# Recognizing a strand edge and its flanking loops on the LexA repressor

The site studied here on the LexA repressor posed a mixed chemical problem. An exposed strand offered backbone hydrogen bonds, neighboring proline, tyrosine and methionine side chains formed a nonpolar patch, and charges of both signs lay around them. A 66-residue minibinder had to accommodate all of this with one small surface. All structures were computer models, and the effects on binding were predicted from them rather than measured.

Target sequence: MKGLTARQTEVLNFIKSFIREHKFPPTVREVSENFHMSVRGAYDHIKALEKKHVLRCNNMRSRAIEVLDHPEQQYASAAVAGNEKEEGLQHRIPILGSVAAGKPIHAEENWDGHVSVPSDFLRNGRHFALQIRGDSMTGAGIMEGDLAIVKEQSTAENGEIIVAMLEDSVTLKRFYREANRVKLQSENSKYPPMYTRDIRILGKLEHIIRTY

Starting binder sequence: SPRFRYRSKEYPGIEIIVEPLENGMYKVKLLFFEGGKVTKQPYSIYTAEELKELLDKHYNFVERLS

In silico complex, binder last:
Amino acid sequence: MKGLTARQTEVLNFIKSFIREHKFPPTVREVSENFHMSVRGAYDHIKALEKKHVLRCNNMRSRAIEVLDHPEQQYASAAVAGNEKEEGLQHRIPILGSVAAGKPIHAEENWDGHVSVPSDFLRNGRHFALQIRGDSMTGAGIMEGDLAIVKEQSTAENGEIIVAMLEDSVTLKRFYREANRVKLQSENSKYPPMYTRDIRILGKLEHIIRTY
Amino acid sequence: SPRFRYRSKEYPGIEIIVEPLENGMYKVKLLFFEGGKVTKQPYSIYTAEELKELLDKHYNFVERLS
């Protein structure tokens, strides 16, 4: 392998053999024990191999070594190096499932899993995701099957698209405050506006993720 | 209290149920029919003027339900 010392090659081959035998990578400590070196020395060898692009290691997890056997994979990583960083550069956002009136949206019983979103896309504060159903917002380019990324907040400005709780139903509408009530407007002419005084705003729409 | 059913002029699968309230306002509930299934939405409160405008522009009377 170009640029690898004999010792670096030995460490890489041990890691490959360990994965082949056990179906998971060794820890840094297991590398250190196999080669009779300090944990710091094993770590330094692993970082040297990472710098030469023959493996990748997430320092925040045990058994996080990944061998990079594919030049295509290396090019993809280099092209998006800022986005394939350690786990701390992404947020796991809960996908909202069912929310009963009067319960906090962060209770785990309300979630249908999670989605990982790059932290650079998220404003300050908490976020959740919502699976879009129906056609009430198609005039705003929001389609059934879309995943909405929502910033959690209890207030909204006129013209914002919000997620609201109404009589135990979660809905996505354009929000307008009127003198003694709120107007919730669908972005589809086949649905009449909704007027209510009894609304719980759950958040403001920030992003749409669409899979084709 | 009487309830009245109306059907959208443009979208036959869209209907509303209208119920007059004692305060002169109207309870309006959207129904839509898709594949033999009825989906309901939370009700909305309309003034008489708002309801008249909605019905004149978009809905035809179908029947009284009660």

In the starting model, the binder's fourth strand paired with the target through a backbone hydrogen bond from Ile45 to target Tyr195. On either side, binder Ser44 and Tyr46 hydrogen-bonded to the target backbone. Binder Leu30 and Leu54 met target Pro192, while the binder loop carrying Pro42 and Tyr43 lay against target Glu167. Binder Tyr11 rested on target Lys190, and binder Glu50 formed a salt bridge with target Arg181.

Each round introduced mutations into the current lead, the best binder up to that point, and was compared with it.

## The helix and the loops facing Lys190 and Glu167

Round 1 changed Leu55 to Ile, and predicted binding stayed about the same. Neither isomer made a lasting contact with the target from this helix position, so moving the branch point apparently mattered little. The starting design remained the current lead.

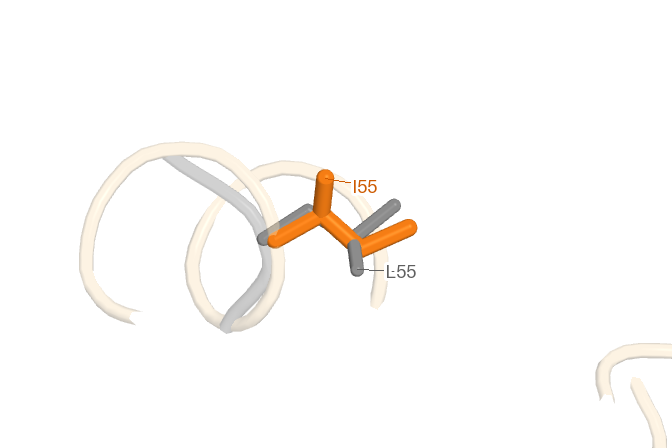
Leu55 to Ile is shown with the old side chain gray and the new one orange; target residues, blue in the close-ups, are here too distant to be drawn. In every panel, a dashed line is a polar contact in that particular model; only those that persist from model to model count as bonds in the text.

Round 2 combined Tyr11 to Glu with Tyr46 to Gly, and the variant was predicted to bind far worse. Tyr11 had lain against target Lys190, while Tyr46 had touched target Tyr195 and hydrogen-bonded to the backbone of target Pro193. Without these rings, the binder could not be placed reliably on the target. The round did not separate the two losses, and neither mutation was kept.

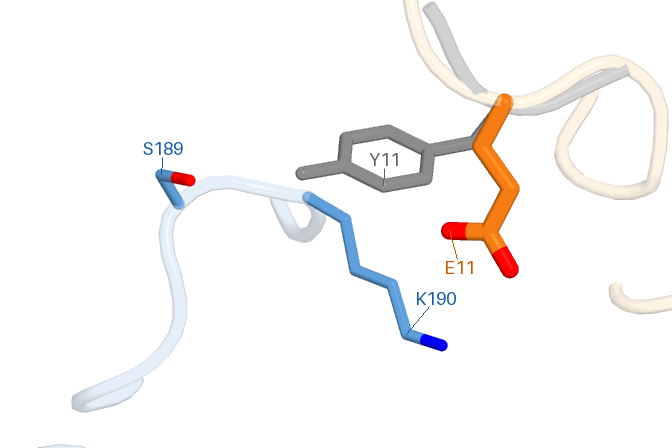
Tyr11 to Glu is shown beside target Ser189 and Lys190, with the variant laid onto the earlier pose.

In round 3, Lys29 to Arg improved the modelled interface. The lysine, on the third strand, had found no steady partner, whereas arginine formed a salt bridge with target Glu167. The backbone of binder Tyr43 also gained a hydrogen bond to that glutamate. Since the charge was unchanged, the advantage probably came from the reach and geometry of the guanidinium group, which pairs well with a carboxylate. This variant became the current lead.

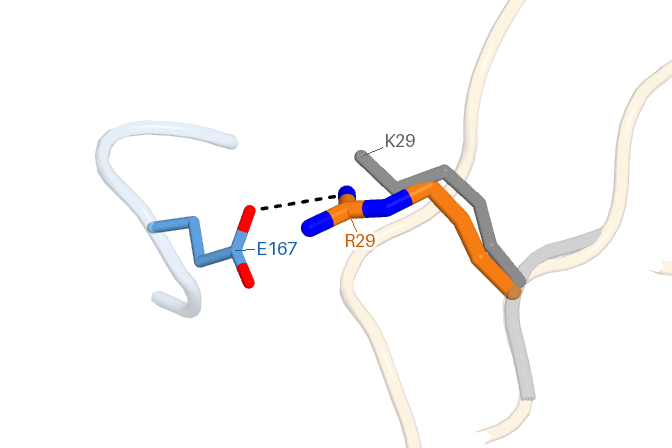
Lys29 to Arg is shown with target Glu167.

Round 4, Gln41 to Glu, left predicted binding essentially unchanged. The loop glutamine had only grazed target Met194, and the glutamate brushed both Met194 and target Lys173. A nearby opposite charge did not amount to a salt bridge, and Gln41 was retained.

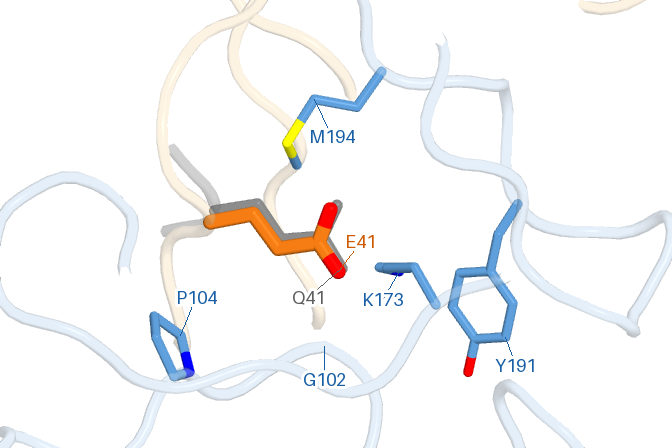
Gln41 to Glu is shown among target residues including Lys173, Tyr191 and Met194.

Round 5 made the Tyr11 to Glu mutation alone, and the modelled interface deteriorated sharply. Tyrosine had rested against target Lys190, but the glutamate variant had no well-defined binding position. Although an acid might seem a natural partner for lysine, much of a lysine side chain is hydrocarbon, which a ring is probably better able to cover. The mutation was discarded.

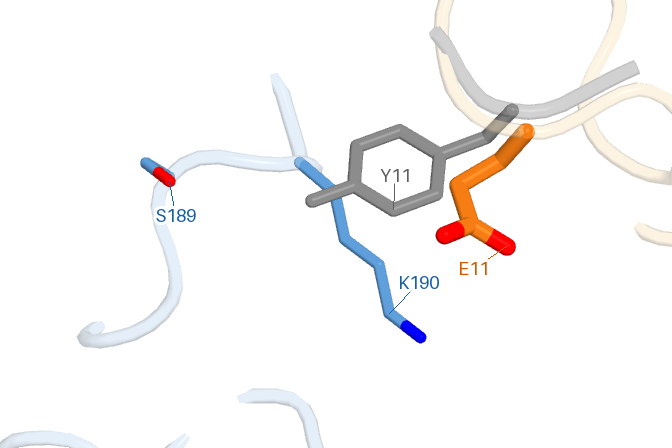
Tyr11 to Glu is shown with target Ser189 and Lys190.

With Arg29 to Gln in round 6, the design was predicted to bind worse. The salt bridge to target Glu167 disappeared, along with the bond from the Tyr43 backbone to that residue and the contact of Pro42 with target Leu166. The Ile45 backbone traded target Tyr195 for Arg181, and binder Glu50 came near the like-charged target Glu178. These shifts suggested that Arg29 helped hold the whole binder in alignment, and it stayed.

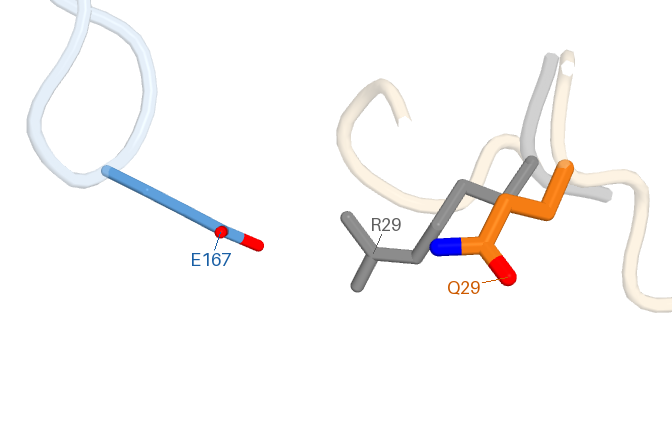
Arg29 to Gln is shown with target Glu167.

## The strand edge and the patch around Pro192

Round 7 paired Leu30 to Gln with Tyr46 to Phe, and predicted binding was far worse. Leu30, on the third strand, had covered target Tyr191 and Pro192, and Tyr46 had bonded to the backbone of target Pro193. The variant could not be docked with confidence. Either a polar amide on the nonpolar patch or the missing tyrosine hydroxyl could have been responsible, and both mutations were dropped.

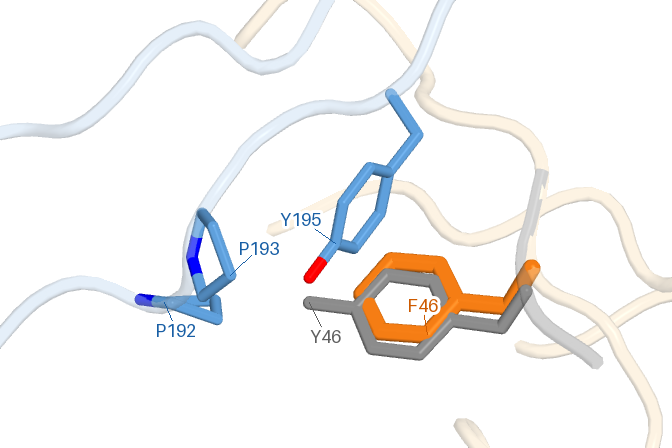
Tyr46 to Phe is shown with target Pro192, Pro193 and Tyr195.

In round 8, Pro42 to Leu and Ser44 to Leu together made the modelled interface deteriorate greatly. Pro42 had nestled against target Leu166, Glu167 and Met194, while Ser44 had touched Met194 and hydrogen-bonded to the backbone of target Tyr195. No dependable arrangement emerged for the variant. The leucines may have crowded a close fit, and one removed a hydrogen-bonding hydroxyl, but their separate effects were unknown. The current lead stood.

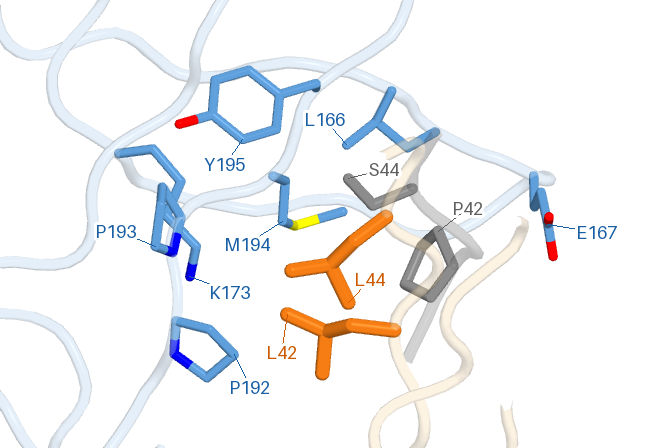
Pro42 to Leu and Ser44 to Leu are laid onto the earlier pose, near target residues including Leu166, Glu167, Met194 and Tyr195.

Round 9 combined Arg29 to Lys with Pro42 to Asn, giving a variant predicted to bind worse. Neither new side chain engaged the target steadily. As in round 6, Tyr43 lost its backbone bond, Ile45 switched to target Arg181, and Glu50 approached target Glu178. Binder Phe32 also came to rest on target Tyr191. Lysine had already fared worse than arginine, so the share due to asparagine was unclear. Neither mutation was carried forward.

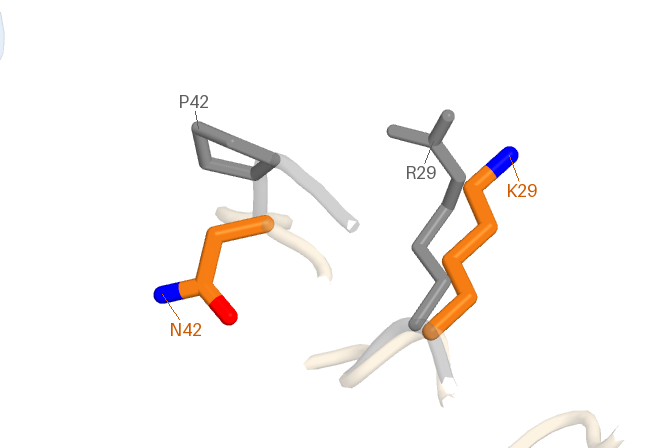
Pro42 to Asn and Arg29 to Lys are shown with the old binder laid onto the new pose and no target residue near enough to draw.

Tyr11 to Phe and Tyr46 to Leu followed in round 10, and the design was predicted to bind much worse. The tyrosines had engaged target Lys190 at one site and Pro193 and Tyr195 at the other, but the variant's placement was too uncertain to assign contacts. Keeping both positions hydrophobic was apparently insufficient, although the cost could not be traced to either hydroxyl or to the lost ring. Both tyrosines stayed.

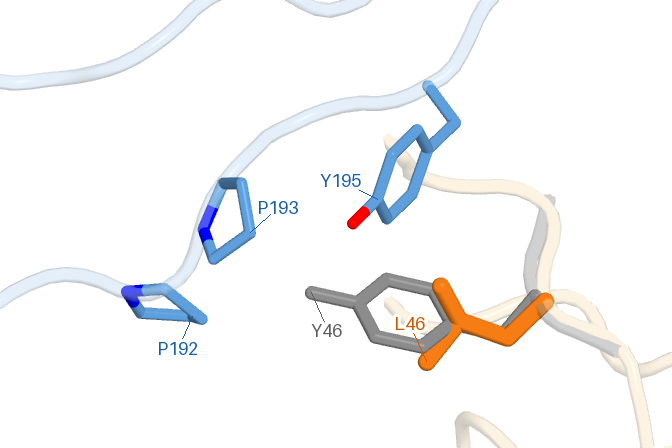
Tyr46 to Leu is laid onto the earlier pose beside target Pro192, Pro193 and Tyr195.

Round 11 changed Leu30 to Trp, and the modelled interface deteriorated severely. Where leucine had fitted against target Tyr191 and Pro192, tryptophan left the binder without a credible bound position. The rigid indole was probably too large for the space, and it was rejected.

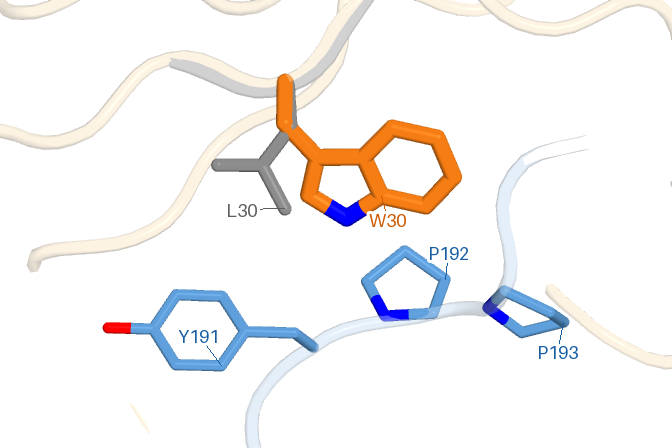
Leu30 to Trp is laid onto the earlier pose beside target Tyr191, Pro192 and Pro193.

Leu30 to Met, in round 12, gave a design predicted to bind worse. Methionine touched target Tyr191 and Pro192 just as leucine had, so the contacts did not explain the difference. A branched, less flexible side chain may simply have fitted better. Leu30 was retained.

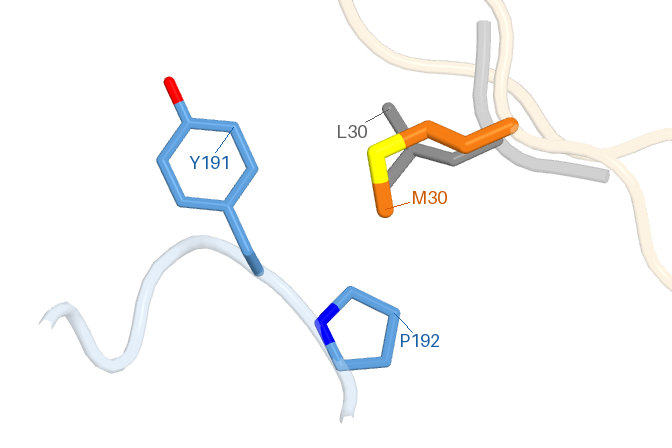
Leu30 to Met is shown with target Tyr191 and Pro192.

In round 13, Leu54 to Ala made predicted binding far worse. Leucine had reached from the helix to target Pro192, and alanine lost that contact. A methyl group presumably left a gap beside the proline ring, and it may also have weakened the binder's own core. The current lead was unchanged.

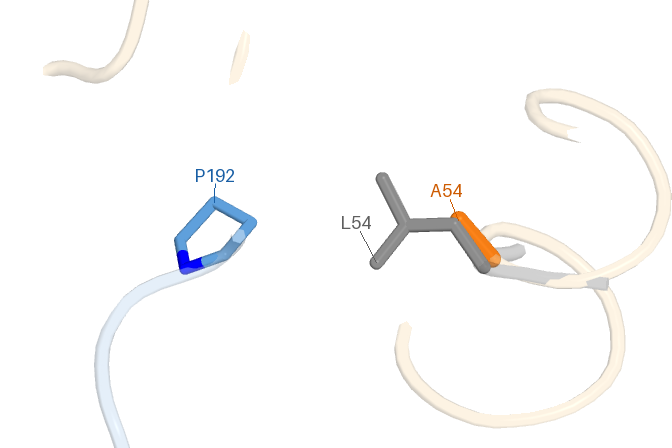
Leu54 to Ala is shown with target Pro192.

## The charged rim and its neighboring loops

Round 14 changed Phe32 to Lys, and the modelled interface improved greatly. The phenylalanine, on the third strand, had made no lasting contact in the current lead. Lysine formed a salt bridge with target Asp135 and a hydrogen bond with target Tyr191, while binder Tyr11 gained both packing and a hydrogen bond with target Ser189. These gains apparently outweighed the closeness of the new positive charge to target Lys190. The variant, carrying Arg29 and Lys32, became the current lead.

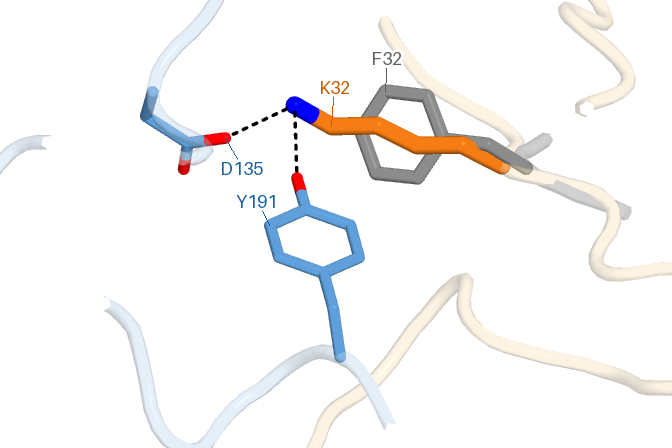
Phe32 to Lys is shown with target Asp135 and Tyr191.

Round 15 introduced Pro42 to Asn alone, and the variant was predicted to bind far worse. Asparagine kept the contact with target Met194 but lost Leu166 and Glu167. The bonds from Arg29 and Tyr43 to target Glu167 also vanished, as did the packing of Tyr11 against target Ser189. Binder Ile14 and Lys40 now met target Tyr191, with Lys40 near the like-charged target Lys173. Proline probably supplied both a nonpolar surface and a fixed loop shape, and it was kept.

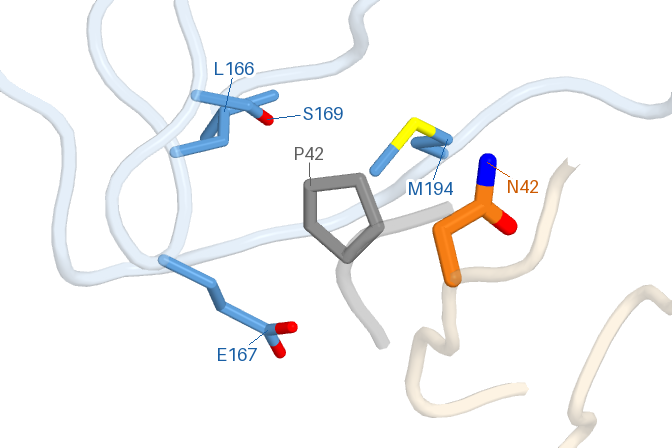
Pro42 to Asn is shown with target Leu166, Glu167, Ser169 and Met194.

With Ile14 to Arg in round 16, the modelled interface deteriorated steeply. In the current lead, this second-strand isoleucine lay against target Lys190, and arginine replaced that packing with a nearby positive charge. Although binder Lys32 no longer sat close to Lys190, the new repulsion and lost nonpolar contact probably cost more. Ile14 remained.

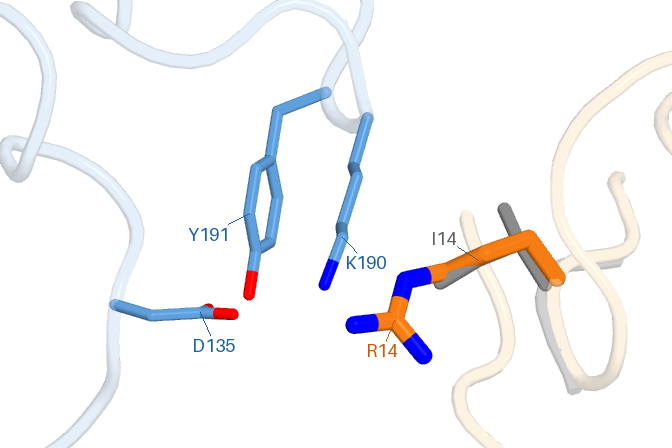
Ile14 to Arg is shown with target Asp135, Lys190 and Tyr191.

Round 17 combined Met25 to Glu with Lys32 to Asn, and the design was predicted to bind better. Met25, on the third strand, had lacked a steady partner, whereas glutamate formed a salt bridge with target Arg197. Asn32 kept the hydrogen bond to target Tyr191, giving up both the bridge to Asp135 and the like-charge approach to Lys190.

Binder Glu34 now lay against target Lys190 and formed a salt bridge with it, though near the acidic target Asp135, and Tyr11 lost its packing against target Ser189. Charges may have been better matched overall, but neither mutation could be credited alone. Both entered the current lead.

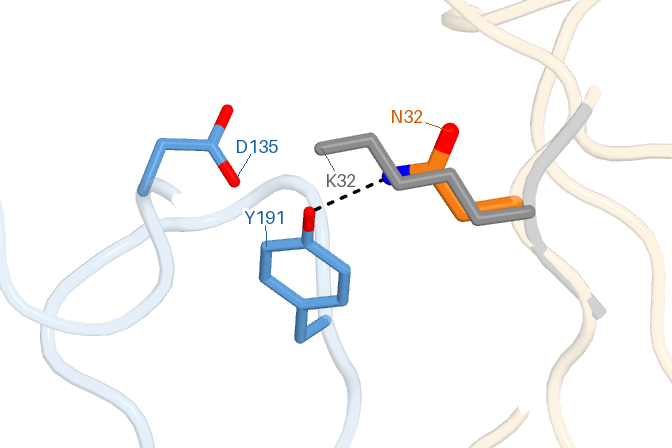
Lys32 to Asn is shown with target Asp135 and Tyr191.

In round 18, Tyr11 to Arg and Glu25 to Phe made predicted binding much worse. Arginine still lay along target Lys190 but brought a like charge to it, and phenylalanine lost the bridge to target Arg197 without finding another partner. Binder Glu34 also lost its packing against Lys190. Either mutation could have contributed, and neither was kept.

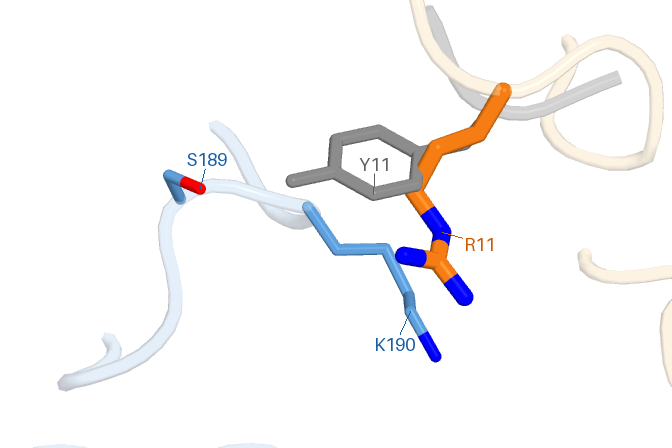
Tyr11 to Arg is shown with target Ser189 and Lys190.

## The interface as a whole

The best design was that of round 17, which differed from the start by Met25 to Glu, Lys29 to Arg and Phe32 to Asn. It was predicted to bind far better than the starting design, and its interface was modelled with confidence.

Final binder sequence: SPRFRYRSKEYPGIEIIVEPLENGEYKVRLLNFEGGKVTKQPYSIYTAEELKELLDKHYNFVERLS

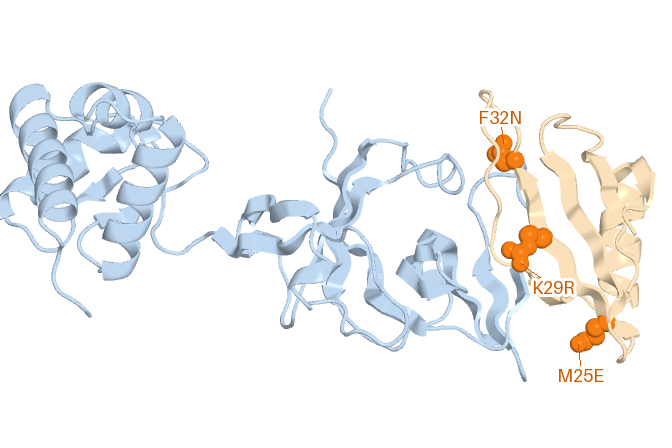
The final complex is shown with the target pale blue, the binder pale orange and the side chains that differ from the start as orange spheres.

At the center, the predictions favored a close nonpolar fit, with binder Leu30 and Leu54 against target Pro192 and binder Pro42 against target Leu166, Glu167 and Met194. Beside these, binder Ser44, Ile45 and Tyr46 supplied hydrogen bonds to the target backbone, although none was varied alone. Target Lys190 was best met by packing from binder Tyr11 and Ile14.

At the rim, the predictions favored specific polar partners: arginine at binder position 29 for target Glu167, and a hydrogen-bonding side chain at 32 for target Tyr191. The best design also placed glutamates at 25, 34 and 50 opposite target Arg197, Lys190 and Arg181, respectively. The models disfavored an acid at 11, arginine at 14, a bulkier or more flexible residue at 30, the loss of proline at 42 and a short side chain at 54.